The starting design was a 116-residue nanobody with no well-defined position on its target, an HTH hxlR-type domain-containing protein from Bacteroidota. However believable they look, all structures and outcomes described here were computed, not measured.

Target sequence: MNFEEFKNCGLRRSLDVLSGKWKPLILQNLFEEDRVRFVELWRNMPRVSKKVLAEQLKQLEEDFIIERIEVYNFPSEVYYKLTENGRKLGPVLSELHLWGNGLSKKMD

Starting nanobody: EVQLVESGGGLVQPGRSLTLSCAASGFIVGNGVVGWYRQAPGKQRELVAAINADIITYADSVKGRFTISRDNAKNSIYLQMNSLRPEDTALYYCAARNVFRDEIYWGQGTQVTVSS

Predicted starting complex, target first:
Amino acid sequence: MNFEEFKNCGLRRSLDVLSGKWKPLILQNLFEEDRVRFVELWRNMPRVSKKVLAEQLKQLEEDFIIERIEVYNFPSEVYYKLTENGRKLGPVLSELHLWGNGLSKKMD
Amino acid sequence: EVQLVESGGGLVQPGRSLTLSCAASGFIVGNGVVGWYRQAPGKQRELVAAINADIITYADSVKGRFTISRDNAKNSIYLQMNSLRPEDTALYYCAARNVFRDEIYWGQGTQVTVSS
Repeated sequence: MNFEEFKNCGLRRSLDVLSGKWKPLILQNLFEEDRVRFVELWRNMPRVSKKVLAEQLKQLEEDFIIERIEVYNFPSEVYYKLTENGRKLGPVLSELHLWGNGLSKKMD
Repeated sequence: EVQLVESGGGLVQPGRSLTLSCAASGFIVGNGVVGWYRQAPGKQRELVAAINADIITYADSVKGRFTISRDNAKNSIYLQMNSLRPEDTALYYCAARNVFRDEIYWGQGTQVTVSS
């Protein structure tokens, strides 16, 4: 596979979407809840700054995996949820989870 | 708390049909791996059918006769069982698992008995 063929590779595109230190944990939260407030998501993540979390959420939004919902109450609230396209990652992430669990068996 | 509640089991004659239902609470059926297992007397529990996003899987013994479906608005899954045979007699369980977890949540089961 030459470089031009690799640029169109589905595996590369998939890994580009999922690249980001906090994206697995973001997705775990969103697969377990219908929608999650930004503040609750941030509290569930050790040592991440609000800026970094917002940047990784924005990347997932730009890739059509999640949507941002702003509720104009007093006070205003921001929520995130999976898009229909984002839910289609479920089978992919499930296989990665199972494969990854196999890597740790010898160490336990 | 995750709860899975099955219904629709019963006694039916061979060749007839049944529809099983499973209502979930505390679990989003559209976001997980959900499906049906069964356990016949003297046998181990076996997969009947499962849904994960757009991917549907059936056991070979039920292909063409059983259809699994999901209603995300009602947070429920269904099993349409056609052309029932005596060997389909079993306790049928609704099952669910989150994508990132190994734990399987089980319902209490609903009995299906196919007999003349």

Residues are numbered sequentially along each chain, not by an antibody scheme. Each variant was made from the reference, the best design up to that point, and compared with it.

The first variant combined Ile55→Val in the binder's CDR2 loop with Val99→Ser in CDR3, and it ranked worse than the start. Both substitutions removed nonpolar surface, but neither design could be placed reliably on the target, so no contact explained the drop.

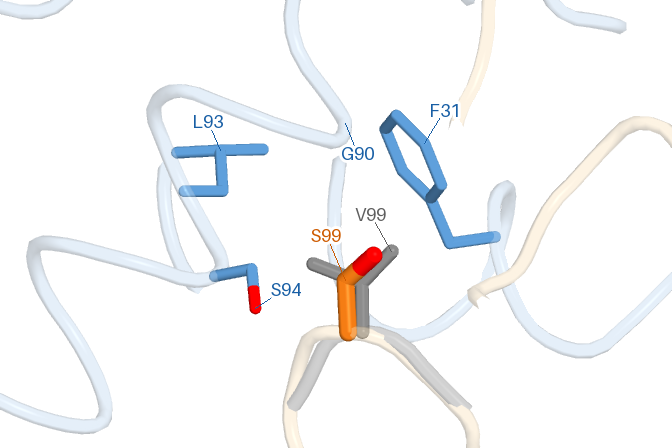
Val99→Ser with target Phe31, Gly90, Leu93 and Ser94; close-ups show the old side chain in gray, the new one in orange and target residues in blue. Each close-up shows one of several predicted models, with close polar atoms joined by dashes; the text goes by what most predictions agree on, which may be fewer bonds.

Ile28→Arg in CDR1, paired with Ile55→Leu, also ranked worse. One substitution put a long, charged side chain in place of a hydrophobic one, while the other only moved a branch point. The binder's position remained uncertain.

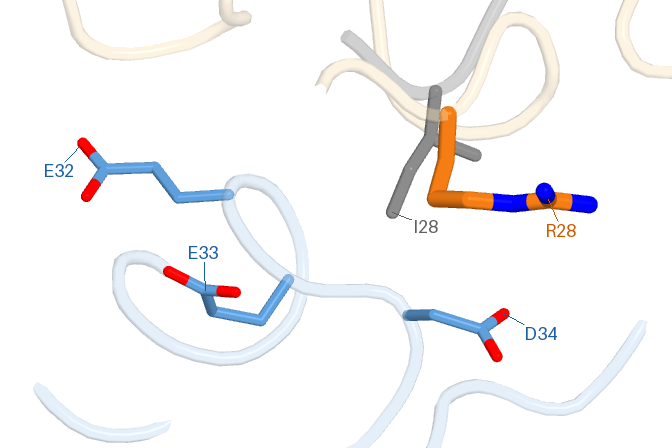
Ile28→Arg with target Glu32, Glu33 and Asp34.

Two CDR1 substitutions, Ile28→Lys and Gly30→Gln, gave a worse ranking. The loop gained a positive charge and an amide able to form hydrogen bonds, but no dependable interface emerged in which to judge them.

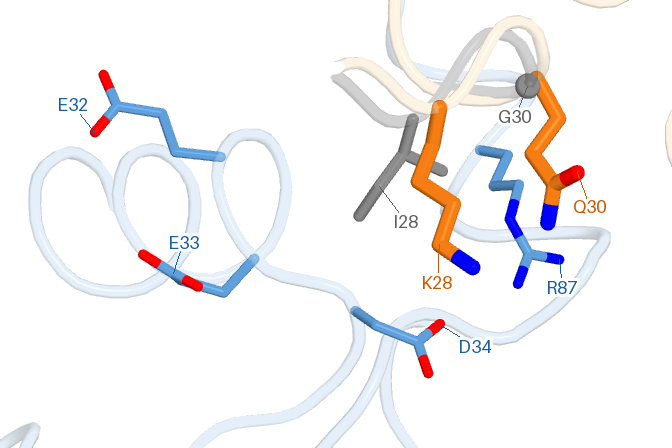
Ile28→Lys and Gly30→Gln with target Glu32, Glu33, Asp34 and Arg87.

With Ile28→Leu and Val99→Ser, the design again ranked worse, and its placement stayed unresolved. Serine at binder position 99 had now appeared in two poorer variants, though each had a second substitution that could have been responsible.

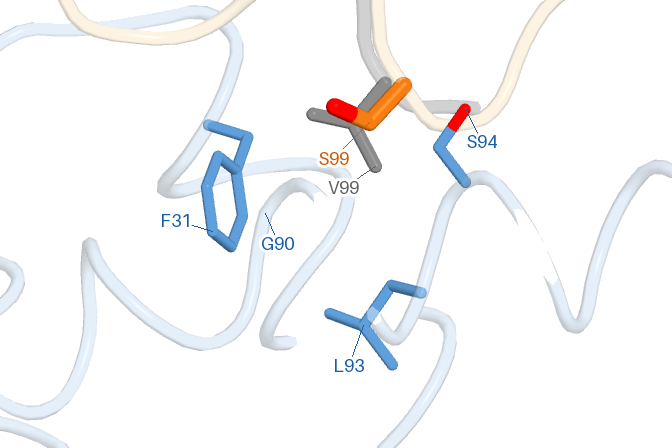
Val99→Ser shown with Phe31, Gly90, Leu93 and Ser94 of the target.

Val99→Ile with Phe100→Thr left the ranking about the same. These neighboring CDR3 changes added a carbon at one position and traded an aromatic ring for a small polar side chain at the next. The nanobody still had no settled orientation.

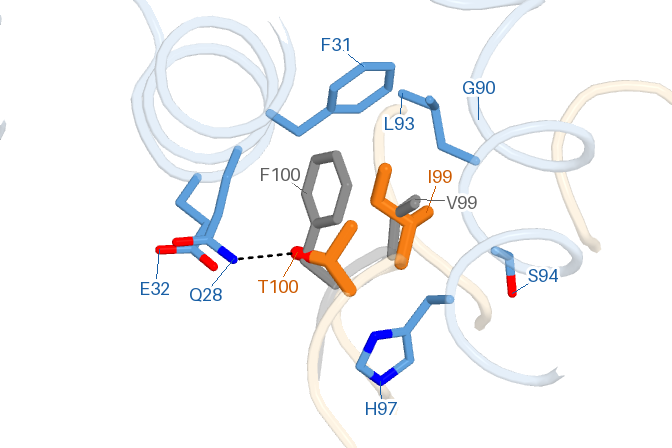
Val99→Ile and Phe100→Thr with target residues including Gln28, Phe31, Leu93 and His97.

A variant carrying Ile28→Trp and Phe100→Asn ranked worse. It added aromatic bulk to CDR1 and removed it from CDR3, without producing contacts reliable enough to interpret. The starting design remained the reference.

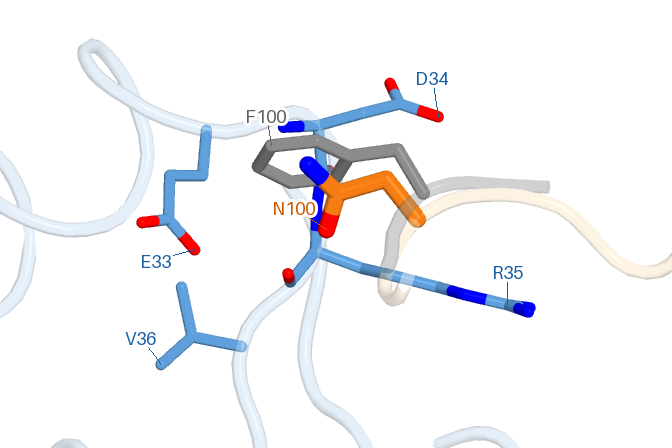
Phe100→Asn, with the old binder laid onto the new pose, beside target Glu33, Asp34, Arg35 and Val36.

Gly30→Arg in CDR1 and Asp102→Asn in CDR3 together ranked better, and the nanobody now took up a well-defined position. Binder Arg30 formed a salt bridge with target Glu84 and lay against target Arg87, despite their shared positive charge. Binder Asn102 hydrogen-bonded to His97 and Asn101 on a target helix.

Arginine offered reach and charge that glycine lacked, while asparagine could donate hydrogen bonds that a charged aspartate could not. Either or both may have anchored the binder. The pair was carried forward in the new reference.

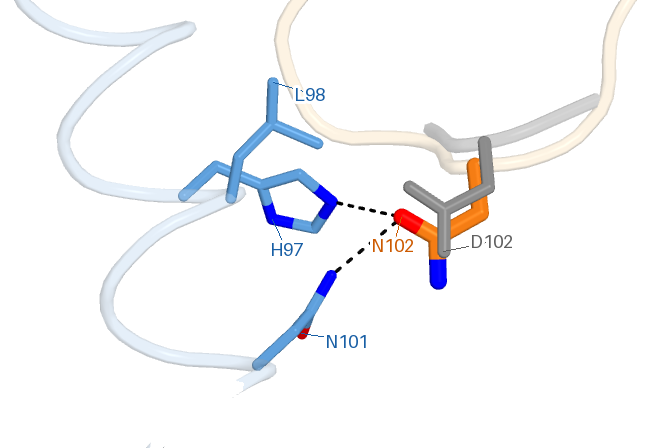
Asp102→Asn with target His97, Leu98 and Asn101.

Ile28→Ser with Asn52→His in CDR2 ranked level with that reference. Binder Ile28 had rested against target Glu33 and Asp34; serine kept the first contact and hydrogen-bonded to the second residue. Histidine touched target Gly90 as well as Pro91, which asparagine had already reached.

Elsewhere, binder Arg30 gained a hydrogen bond to the backbone of target Leu82, and binder Asp54 a salt bridge with target Arg87. However, binder Arg70 came near that same arginine, and binder Asn31 lost its bond to the backbone of target Phe31. Gains and losses may have cancelled, and the variant was not kept.

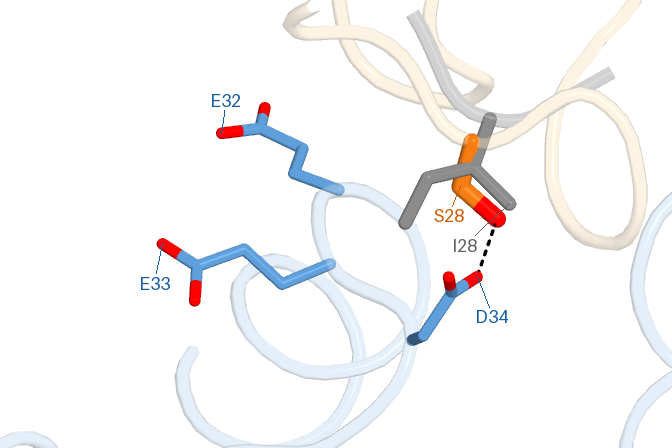
Ile28→Ser beside target Glu32, Glu33 and Asp34.

Combining Asn52→Ser with Arg101→Gln in CDR3 made no appreciable difference to the ranking. The shorter serine only grazed target Gly90 and Pro91, and glutamine replaced the salt bridge to target Glu32 with a hydrogen bond. Binder Val99 gained contact with target Gly90, while binder Asn98 lost contact with target Glu32. A neutral partner for that glutamate seemed tolerable here, but the reference stood.

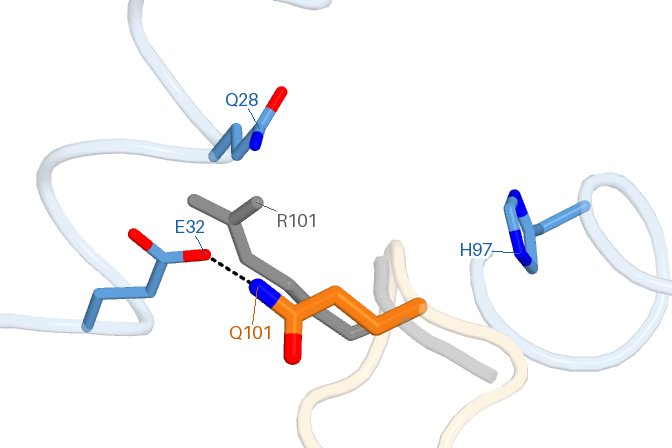
Arg101→Gln with target Gln28, Glu32 and His97.

Asn31→Asp in CDR1 with Arg97→Lys in CDR3 ranked far worse, and the binder lost its defined position. Its Asn31 had sat against target Phe31 and hydrogen-bonded to target Arg87 and the backbone of target Leu30 and Phe31. Its Arg97 had hydrogen-bonded to target Ser94. Both changes looked conservative, but aspartate lacks the amide's donor group, and lysine has less reach than arginine. Either could have broken the polar network.

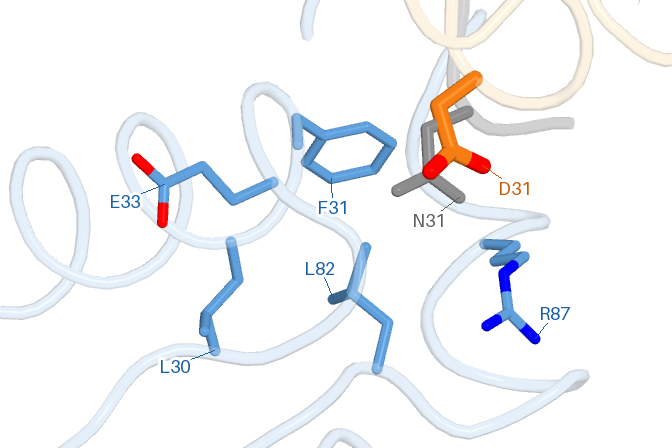
Asn31→Asp with target Leu30, Phe31, Glu33, Leu82 and Arg87.

The CDR3 pair Phe100→Trp and Asn102→Tyr likewise ranked far worse, leaving no trustworthy placement. Binder Phe100 had nestled against target Leu27, Gln28 and Leu93, while binder Asn102 had bonded to target His97 and Asn101. Tryptophan may have been too large for the first site, or tyrosine unable to reproduce the compact amide's bonds at the second.

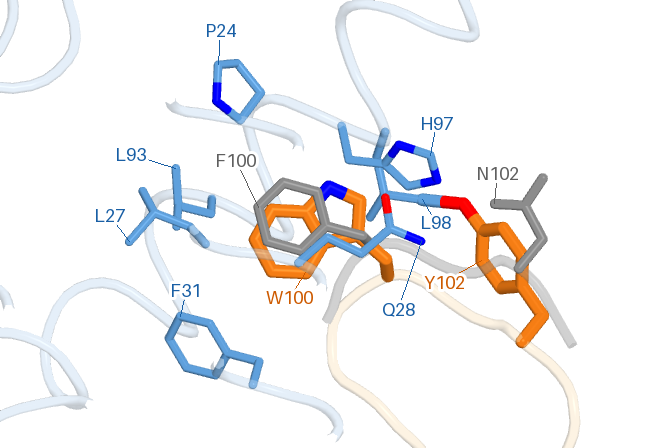
Phe100→Trp and Asn102→Tyr with target residues including Leu27, Gln28, Leu93 and His97.

Asn98→Tyr and Phe100→Leu, also in CDR3, ranked far better and became part of the reference. Tyrosine lay against target Glu32, as asparagine had. Leucine kept the contacts with target Gln28 and Leu93 and touched His97 in place of Leu27. Binder Val99 and Arg101 gained close contact with target Gly90 and Glu32, respectively, and binder Asp54 was no longer near the like charge of target Glu84.

A smaller hydrophobic side chain at position 100 and a broader one at 98 may have let the loop seat more snugly, although their contributions could not be separated.

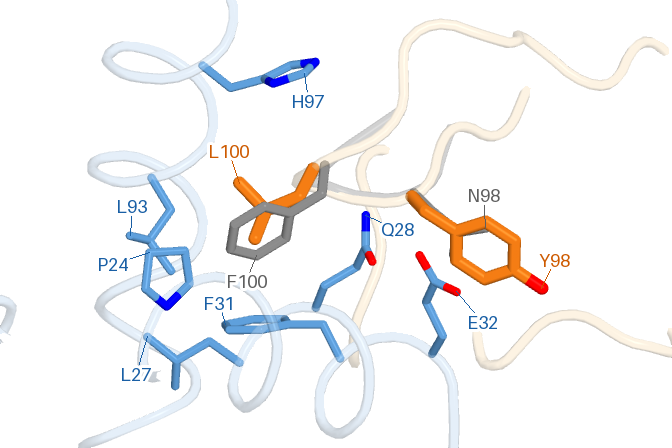
Phe100→Leu and Asn98→Tyr with target residues including Leu27, Gln28, Glu32, Leu93 and His97.

Introducing Arg30→Thr and Leu100→Asp gave a far worse ranking, and the binder could no longer be placed with confidence. In the reference, its Arg30 now formed a salt bridge with target Asp34 while still lying along target Arg87; threonine could offer neither the charge nor the length. Aspartate put a charge where binder Leu100 had met target Gln28, Leu93 and His97, a partly nonpolar patch that probably suited it poorly.

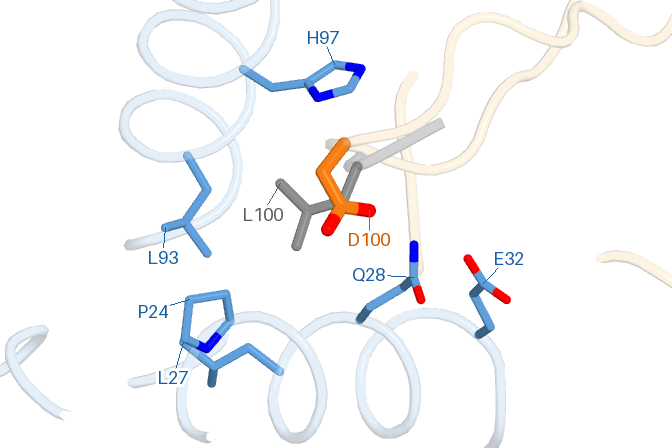
Leu100→Asp, with the variant laid onto the earlier design's pose, among target residues including Leu27, Gln28, Leu93 and His97.

Asn31→Ile with Arg101→Asn ranked far worse too, with no dependable pose. Isoleucine's side chain could not make the hydrogen bonds from binder position 31 to target Arg87 and the Phe31 backbone. Asparagine at binder position 101 could not keep the salt bridge to target Glu32. Since glutamine had been tolerated there earlier, suspicion fell more on position 31, though the shorter asparagine might also have cost something.

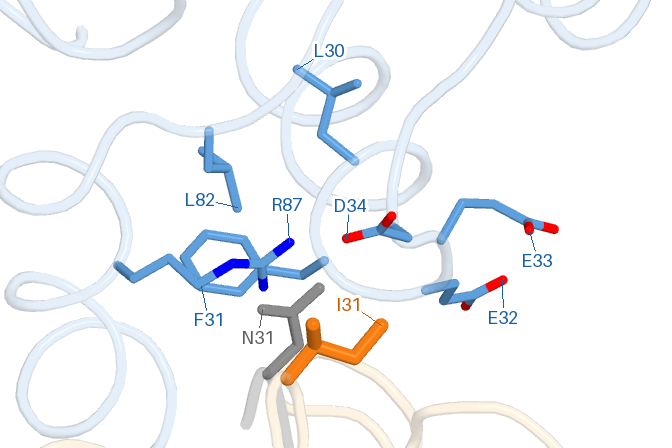
Asn31→Ile with target residues including Leu30, Phe31, Leu82 and Arg87.

The variant with Asn52→Ser and Val99→Pro ranked better, and both substitutions were kept. Serine stayed against target Pro91 but gave up a hydrogen bond that asparagine had been making to the backbone of target Gly90. Proline retained valine's contacts with target Phe31, Gly90 and Ser94, though not Leu93. Binder Tyr98 now reached target Phe31 and binder Leu100 reached target Leu27, while binder Asp54 returned to the vicinity of target Glu84.

Proline restricts the backbone and may have held CDR3 in a shape that helped its neighbors fit. Ser52 had appeared before in a variant with no net effect, which hinted at a role for proline without isolating it.

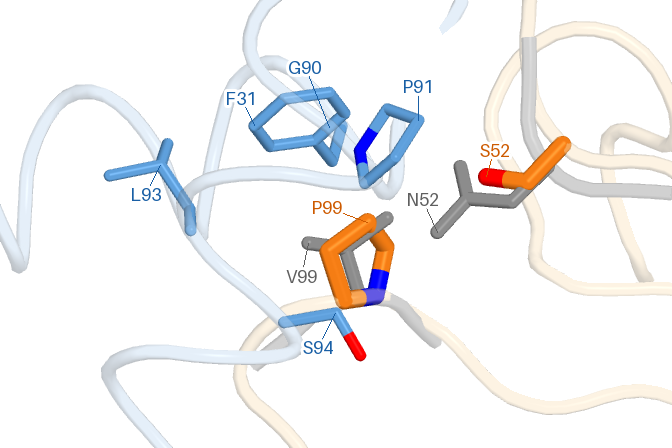
Val99→Pro and Asn52→Ser with target Phe31, Gly90, Pro91, Leu93 and Ser94.

A worse ranking followed from Ser52→Asp and Tyr98→Trp, so neither was retained. Aspartate still touched target Pro91, and tryptophan still covered target Phe31 and Glu32. Binder Arg101 gained a hydrogen bond to target Gln28, but binder Pro99 lost contact with target Ser94. These small shifts did not clearly explain the result; a charge beside the target's proline or a loop displaced by the larger ring were both possibilities.

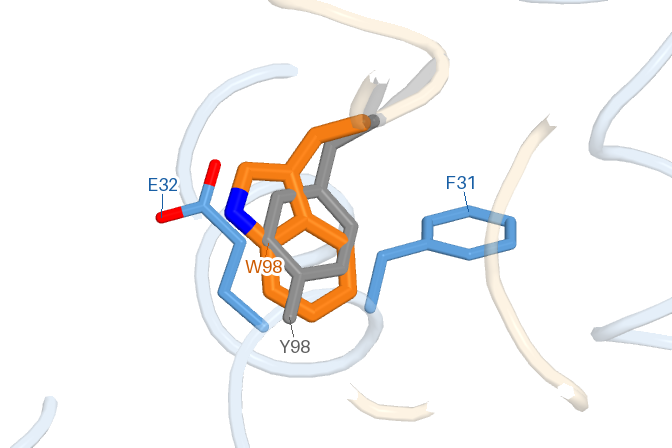
Tyr98→Trp with target Phe31 and Glu32.

Asp54→Glu in CDR2 with Arg97→Gly ranked worse, leaving the reference unchanged. Glutamate preserved the salt bridge to target Lys88 and added close contact with it, but remained near the negative target Glu84. Glycine lost arginine's hydrogen bond to target Ser94 and its contact with target Leu98. Binder Pro99 and Leu100 also parted from target Ser94 and His97, respectively. The losses clustered in CDR3, suggesting a loosened loop, although neither substitution was tested alone.

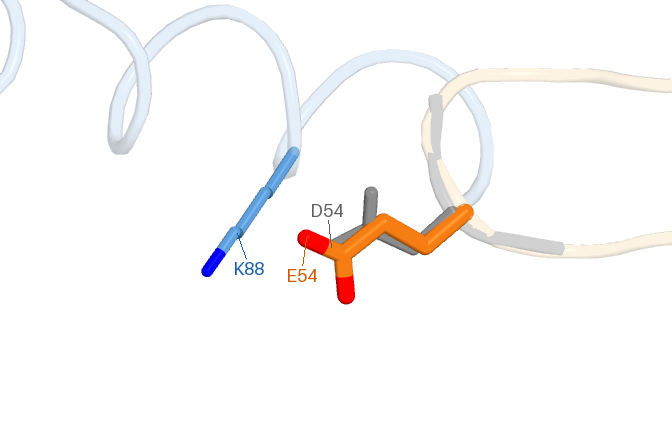
Asp54→Glu with target Lys88.

The best design overall carried Gly30→Arg, Asn52→Ser, Asn98→Tyr, Val99→Pro, Phe100→Leu and Asp102→Asn. It ranked far better than the start, and its interface was predicted with confidence.

Final nanobody: EVQLVESGGGLVQPGRSLTLSCAASGFIVRNGVVGWYRQAPGKQRELVAAISADIITYADSVKGRFTISRDNAKNSIYLQMNSLRPEDTALYYCAARYPLRNEIYWGQGTQVTVSS

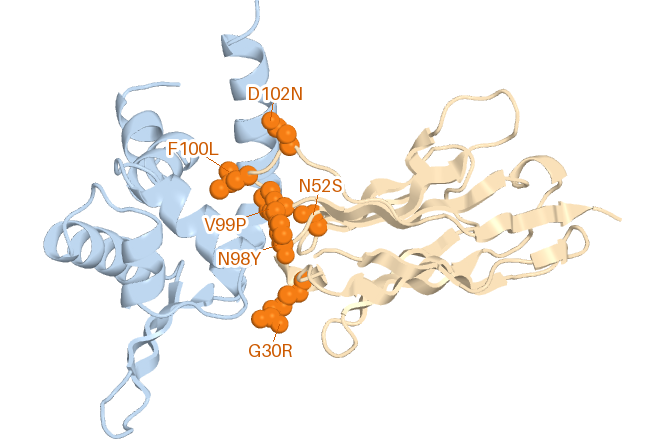
The whole final complex, with the target in pale blue, the binder in pale orange and side chains that differ from the start as orange spheres.

The predictions favored a binder whose CDR3 laid a compact, largely nonpolar surface on the target's helices. That meant Tyr98 against target Phe31 and Glu32, Pro99 against target Phe31, Gly90 and Ser94, and a medium-sized hydrophobic Leu100 among target Leu27, Gln28, Leu93 and His97. Polar binder residues flanked this core: a long Arg97 reaching target Ser94, Arg101 pairing with target Glu32, and the small amide of Asn102 bonding to target His97 and Asn101.

In CDR1, the favored arrangement had Arg30 within reach of an acidic target residue and Asn31 bonding to both the target backbone and its Arg87. CDR2 rested on target Pro91 through Ser52, Ala53 and Ile55, with binder Asp54 paired to target Lys88. Once a pose was established, binder positions 28, 52 and 101 tolerated some neutral polar replacements.

Because substitutions always came in pairs, the cautions for single positions remained inferences. The predictions argued against replacing the binder's amide at 31, shortening its arginines at 30 and 97, placing aspartate at 52 or 100, or adding the bulk of tryptophan at 98 or 100 or tyrosine at 102.